# Side-chain swaps in a nanobody against GrdX

The target is the GrdX protein from Acetomicrobium, and the binder is a 117-residue nanobody.

Target sequence: MIIISNNQRVTSFFNENEKVIFVEGSPLRVLREAKKYVHIGYALYGHPLAGNDRLWVNPYRTVVLVGPYKTINSRSVVAIEESIERLCYCVSYFDMNPSRLDDYSLIDYELLISMFPMQEFLIEDEKEVLL

Starting nanobody: QVQLVESGGGLVQAGDSLRLSCAASGRTSSPYGLGWFRQAPGKERERVASIHVIIGKTDYADSVKGRFTISRDNAKRTLYLQMNTLKPEDTAVYYCAALDPRYRYYWGQGTQVTVSS

Computed backbone of the complex, before any changes:
Amino acid sequence: MIIISNNQRVTSFFNENEKVIFVEGSPLRVLREAKKYVHIGYALYGHPLAGNDRLWVNPYRTVVLVGPYKTINSRSVVAIEESIERLCYCVSYFDMNPSRLDDYSLIDYELLISMFPMQEFLIEDEKEVLL
Amino acid sequence: QVQLVESGGGLVQAGDSLRLSCAASGRTSSPYGLGWFRQAPGKERERVASIHVIIGKTDYADSVKGRFTISRDNAKRTLYLQMNTLKPEDTAVYYCAALDPRYRYYWGQGTQVTVSS
Repeated sequence: MIIISNNQRVTSFFNENEKVIFVEGSPLRVLREAKKYVHIGYALYGHPLAGNDRLWVNPYRTVVLVGPYKTINSRSVVAIEESIERLCYCVSYFDMNPSRLDDYSLIDYELLISMFPMQEFLIEDEKEVLL
Repeated sequence: QVQLVESGGGLVQAGDSLRLSCAASGRTSSPYGLGWFRQAPGKERERVASIHVIIGKTDYADSVKGRFTISRDNAKRTLYLQMNTLKPEDTAVYYCAALDPRYRYYWGQGTQVTVSS
């Protein structure tokens, strides 16, 4: 698993156990770095533009990749390419106000954590009944 | 794809220590949850200890807190359970498990731990 982020809260927290890549710059730089891995057989875990508030104003972005797999994941190729294209229109909308940056950093981190629920450990055979 | 193999079980006396190991083999996976579970005869499987790989948070069942320690070695792709001050009620089959981003559970075959008084 690879985590790519421009958020130091994310990269400082995960350094010990996972492959974590810090990218300096805008969310567009994060997506372009993630694109390199998608094209060598990694798949996106979640949508790169998940959370509408992150798209328009939040200057922080975190992308999760799993793999690599033997074949390129076509859904991940489409998603990352479309996300980069959309984000190009949004570059001027990132809120760089210093008084809000810590809150934006925390929001990006919390959205990342929400992708990894542990309650599915409770009952393997009953997982399908609960979902 | 990925196989989990437990080892280090056996017969011990009350007050003894054991260290269980769980090795992952086969293709690389990206587990975000790792854990130890146990099942005594006639009882439901219960969570003993777990690690959230992303958060780095560990959780323990109340019955083992202060006696058991979960850890891992990423370089060896190995999960450990250090069991100290063992009690007869710790007698069970112990399983390691992994939780994958694709919501798949990987379970080992289990290892027997028997604690005699």

Numbering runs sequentially along each chain and follows no antibody scheme. The site on GrdX is largely hydrophobic, taking in M1, F14, I113, F116, M118 and F121, along with acidic residues such as E18 and E120.

All structures and outcomes here are computed predictions, and real binding may differ. Each mutant is built from and compared with the reference, the best design so far.

## I54L, L99I and P101R

Do these swaps hurt binding?

Result: Yes, predicted binding falls steeply. In the reference, binder I54 rests against target M1, F14 and F116, binder L99 against target M118, E120 and F121, and binder P101 against target Y45 and V66. The mutant cannot be placed reliably. Altered branching or the loss of a rigid proline might spoil the fit, but no single swap can be blamed.

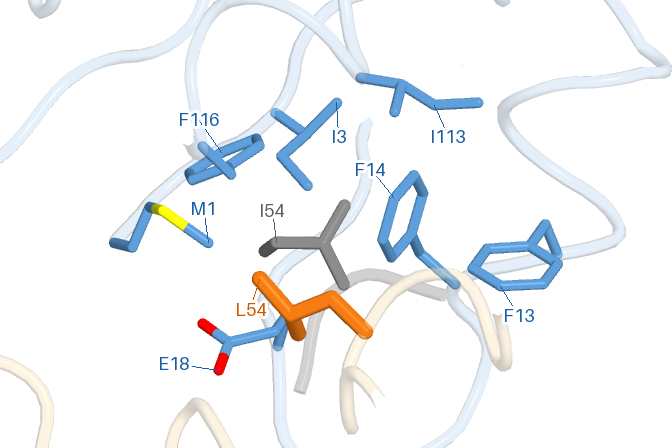
I54L near target M1, F14 and F116, with the old side chain gray, the new one orange and target residues blue. The close-ups each come from a single predicted structure, whose polar contacts are dashed; the description keeps to bonds found in a majority of the models.

## G35D, I55L and R104H

Is this mutant predicted to gain or lose affinity?

Result: It is predicted to lose a great deal. Beforehand, binder G35 grazes target F121, binder I55 leans on target I113, and binder R104 has no lasting partner. No dependable complex emerges afterward. One possible cost is placing a charged aspartate beside a nonpolar ring.

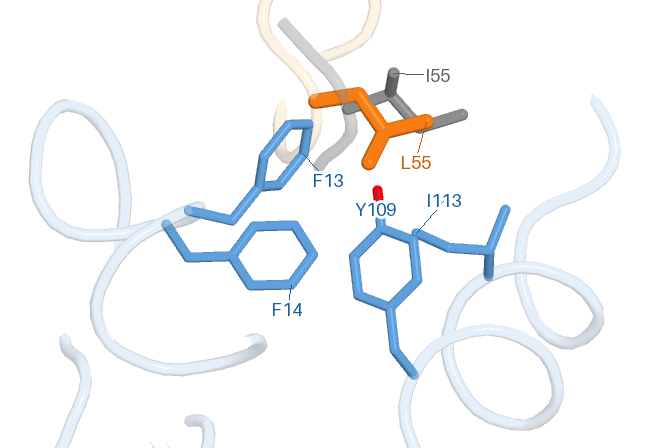
I55L overlaid on the reference pose, near target Y109 and I113.

## S30R

In which direction does S30R push binding?

Result: Sharply downward, in the prediction. Binder S30, in CDR1, sits against target M1 and hydrogen-bonds to its backbone. With arginine the binder's position becomes uncertain, so the contacts cannot show why this swap is so costly in this design.

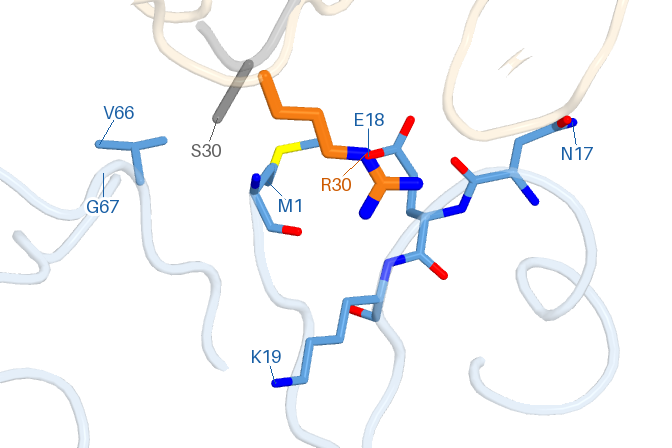
S30R overlaid on the reference pose, near target M1, N17 and E18.

## S50G

Does S50G hurt binding?

Result: Yes, binding is expected to weaken. Binder S50, in CDR2, only brushes target M118 and F121, and the mutant has no trustworthy placement. Removing the side chain may leave a gap beside these hydrophobic residues or loosen the backbone.

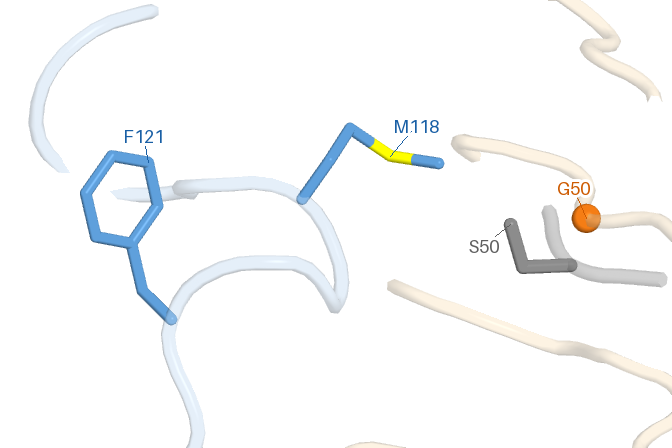
S50G beside target M118 and F121.

## G35A, H52R and A97R

Should we expect this mutant to gain or lose affinity?

Result: Expect a large loss. Binder H52 hydrogen-bonds to the backbone of target F116 and lies against target F116 and M118, while binder G35 and A97 just reach target F121. The mutant's arrangement is unresolved, but long, charged arginines plausibly suit this greasy surface poorly. The starting design remains the reference.

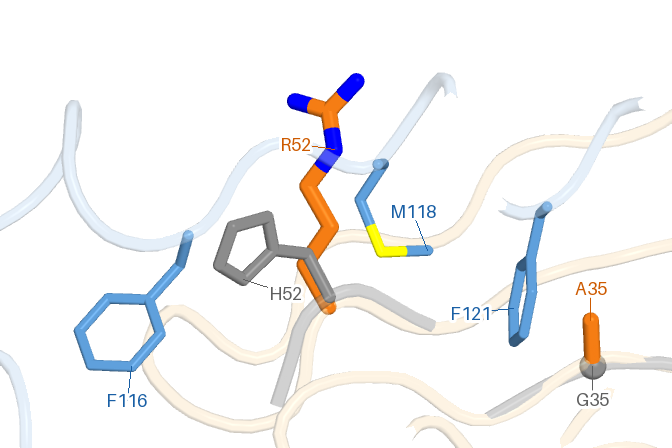
H52R and G35A overlaid on the reference pose, with target F116, M118 and F121.

## Y105K

Which way does Y105K move binding?

Result: Upward, as modelled, and this mutant becomes the reference. Binder Y105, in CDR3, lies against target E120 and F121 and hydrogen-bonds to both backbones. Lysine keeps the E120 bond and the F121 packing.

Elsewhere, binder P101 gains contact with target F116, and binder R102 bonds to the backbone of target P68, while CDR2 gives up some packing. The benefit may come from CDR3 settling differently, since no salt bridge to the lysine appears.

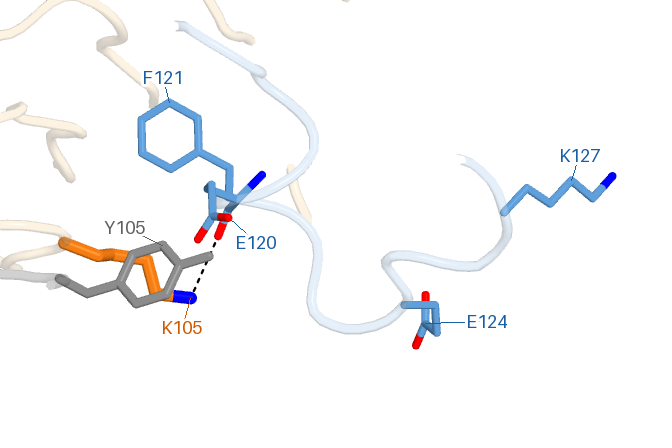
Y105K with target E120, F121 and E124.

## I54M

Does I54M weaken binding?

Result: No, it is predicted to help, and it joins Y105K in the reference. Binder I54, in CDR2, touches target F14, I113 and F116, whereas methionine touches only the phenylalanines. The contacts alone do not explain the gain, though a flexible, unbranched chain may fit the rings better.

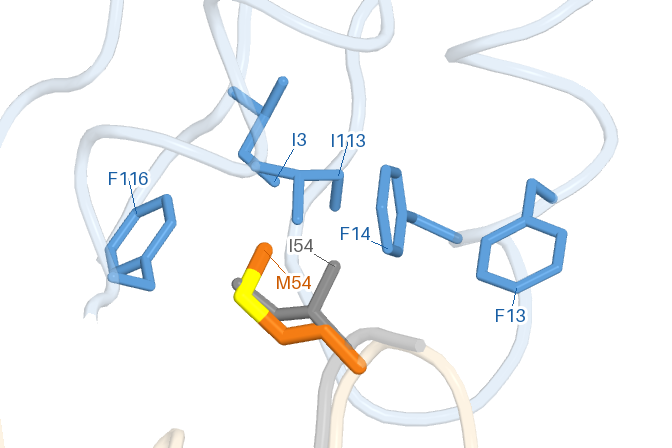
I54M among target F14, I113 and F116.

## L99G

Is L99G likely to raise or reduce predicted affinity?

Result: Predicted affinity drops greatly. Binder L99, in CDR3, nestles against target M118, E120 and F121, but glycine scarcely reaches F121. Binder Y32 also loses its hold on target P117. A new contact between binder R47 and target L122 apparently cannot replace the missing hydrophobic bulk.

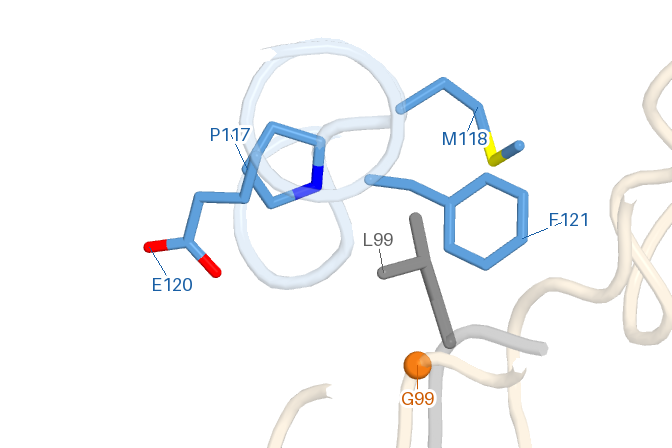
L99G with target M118, E120 and F121.

## Y32H, G33R and K105H

In which direction do these swaps push binding?

Result: Far downward, by prediction, and the binder docks differently. Binder Y32 lay against target F116 and P117, whereas H32 meets target P117, M118 and Q119. Binder R33 forms a salt bridge with target E120, which glycine could not. At binder position 105, hydrogen bonds to the backbone of target E120, F121 and I123 give way to one with L122. Attractive new contacts need not add up to a better interface.

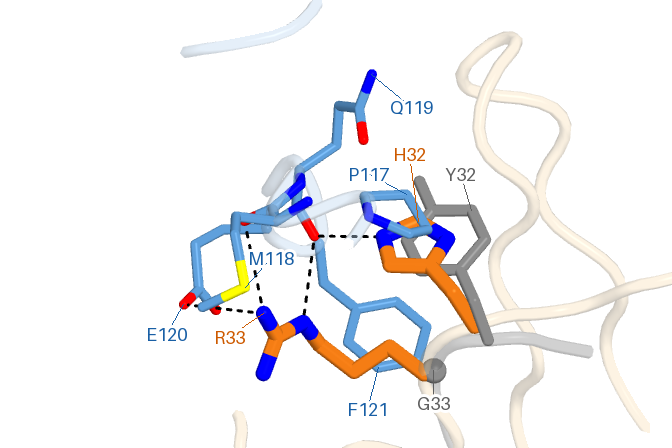
Y32H and G33R near target P117, Q119 and E120, with the old binder overlaid on the new pose.

## L34M, G35D and K105P

Do these swaps harm binding?

Result: Yes, computed binding suffers badly, and no reliable complex is found. Binder L34 and G35 only skim the target around F121, while binder K105 hydrogen-bonds to the target backbone there. Proline cannot donate such bonds. G35D again appears in a losing mutant, but its own effect is not isolated.

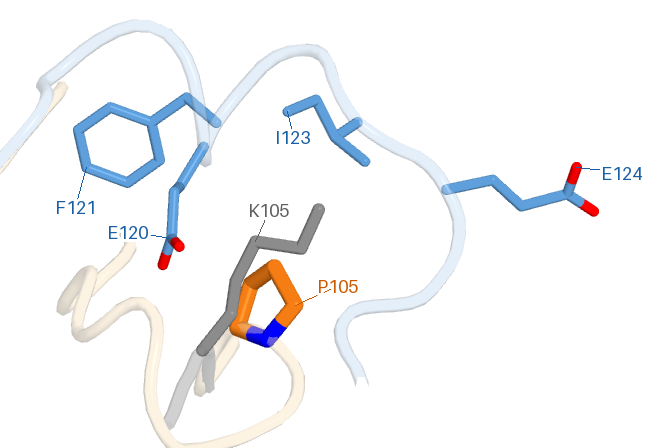
K105P overlaid on the reference pose, with target E120, F121 and I123.

## S30R, S50I and M54W

Is this mutant expected to gain or lose affinity?

Result: It is expected to gain, and all three swaps enter the reference. Binder W54 keeps methionine's contacts with target F14 and F116 and extends to M1, F13 and I113. Binder I50 presses against target M118 and F121, where serine made little contact. Binder R30 hydrogen-bonds to the backbone of target N17.

Fuller hydrophobic packing is a plausible explanation, although the credit cannot be divided. S30R alone was very damaging earlier, so its effect may depend on the surrounding sequence.

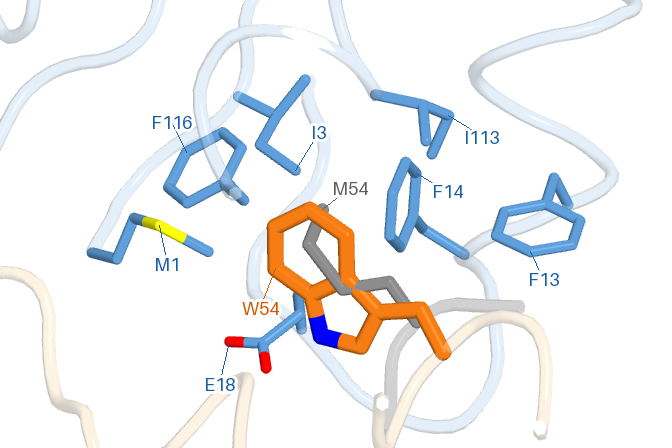
M54W among target M1, F13, F14, I113 and F116.

## P101W

Which way does P101W push binding?

Result: Downward, in the model. Binder P101, in CDR3, fits against target M1, Y45 and F116. Tryptophan keeps Y45 but trades the others for target V66, V129 and L130. Binder L99 loses target M118, and binder R102 loses packing against target V66 and G67. Proline may hold the loop in a shape that serves its neighbours.

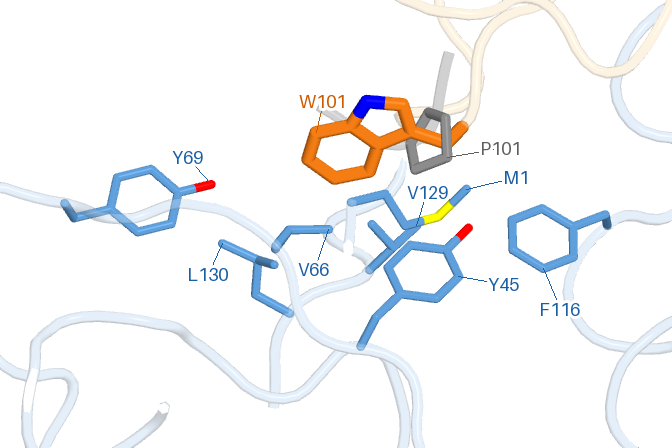
P101W with target Y45, V66, F116, V129 and L130.

## R104K

Does R104K hurt binding?

Result: No, predicted binding is essentially unchanged, and the reference keeps arginine. Binder R104, in CDR3, now forms a salt bridge with target E126, while lysine finds no stable partner. That bridge seems to contribute little, as is common when water competes for charged groups.

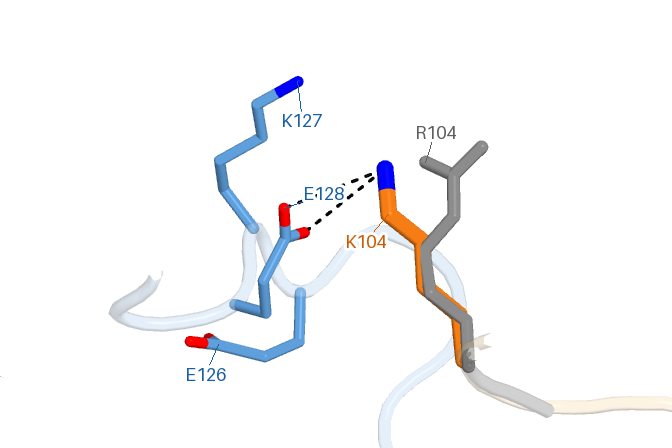
R104K near target E126, K127 and E128.

## G33H, T58Q and R104E

Should affinity rise or fall with these swaps?

Result: It is expected to fall a long way, and the mutant has no convincing placement. In the reference, binder G33 and T58 lightly touch target F121 and M118, respectively. Histidine might crowd F121, and binder E104 might repel target E126. Merely losing the salt bridge is an unlikely cause, given R104K.

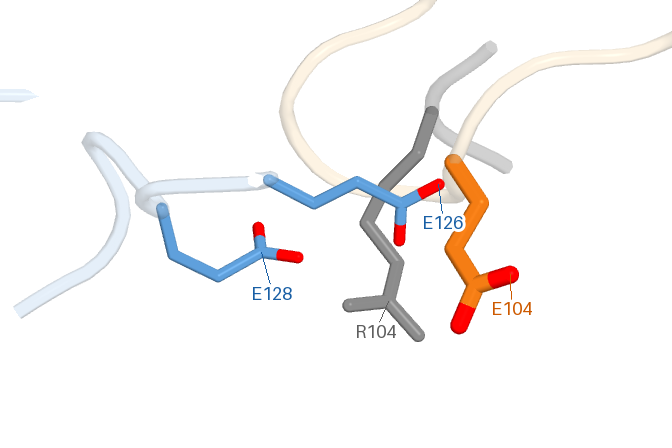
R104E overlaid on the reference pose, near target E126 and E128.

## K57R

In which direction does K57R push binding?

Result: Nowhere; predicted binding stays about level, and the swap is not kept. Either side chain at this CDR2 position rests on target M118, suggesting that both long chains serve equally well. A new hydrogen bond from binder R104 to target Y45 brings no evident benefit.

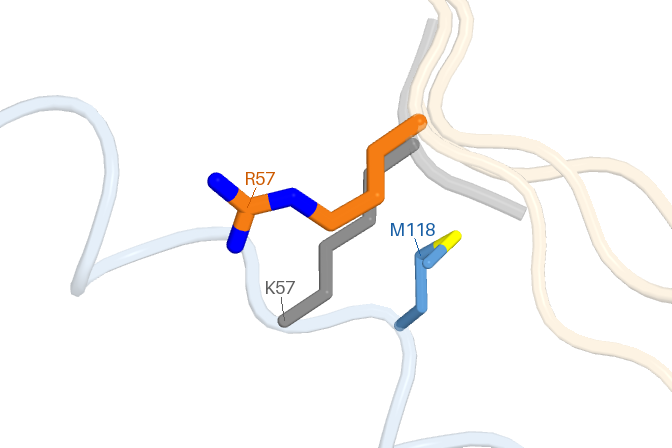
K57R beside target M118.

## What GrdX wants from a binder

The best design carries S30R, S50I, I54W (by way of methionine) and Y105K. It is predicted to bind far better than the start, with a confidently modelled interface.

Final nanobody: QVQLVESGGGLVQAGDSLRLSCAASGRTSRPYGLGWFRQAPGKERERVAIIHVWIGKTDYADSVKGRFTISRDNAKRTLYLQMNTLKPEDTAVYYCAALDPRYRKYWGQGTQVTVSS

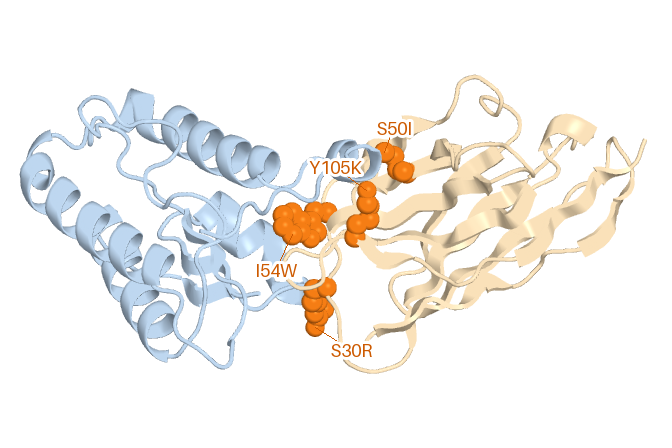
The final complex, with the target pale blue, the binder pale orange and side chains that differ from the start as orange spheres.

The predictions favor hydrophobic cover over two neighbouring patches. Around target F13, F14, I113 and F116, binder position 54 suits a large nonpolar side chain, tryptophan in the best combination. Around target M118 and F121, the binder does best with leucine at 99, accompanied by F37 and I50.

They also favor a CDR3 with proline at 101 and lysine at 105. Binder H52, R102 and K105 supply hydrogen bonds to the target backbone, while binder positions 57 and 104 accept either lysine or arginine.

The predictions argue against glycine at binder positions 50 and 99, tryptophan at 101, and S30R alone in the starting design. Bulky or charged residues at binder positions 33, 35 and 97, close to target F121, also look risky, though that evidence comes only from combined swaps.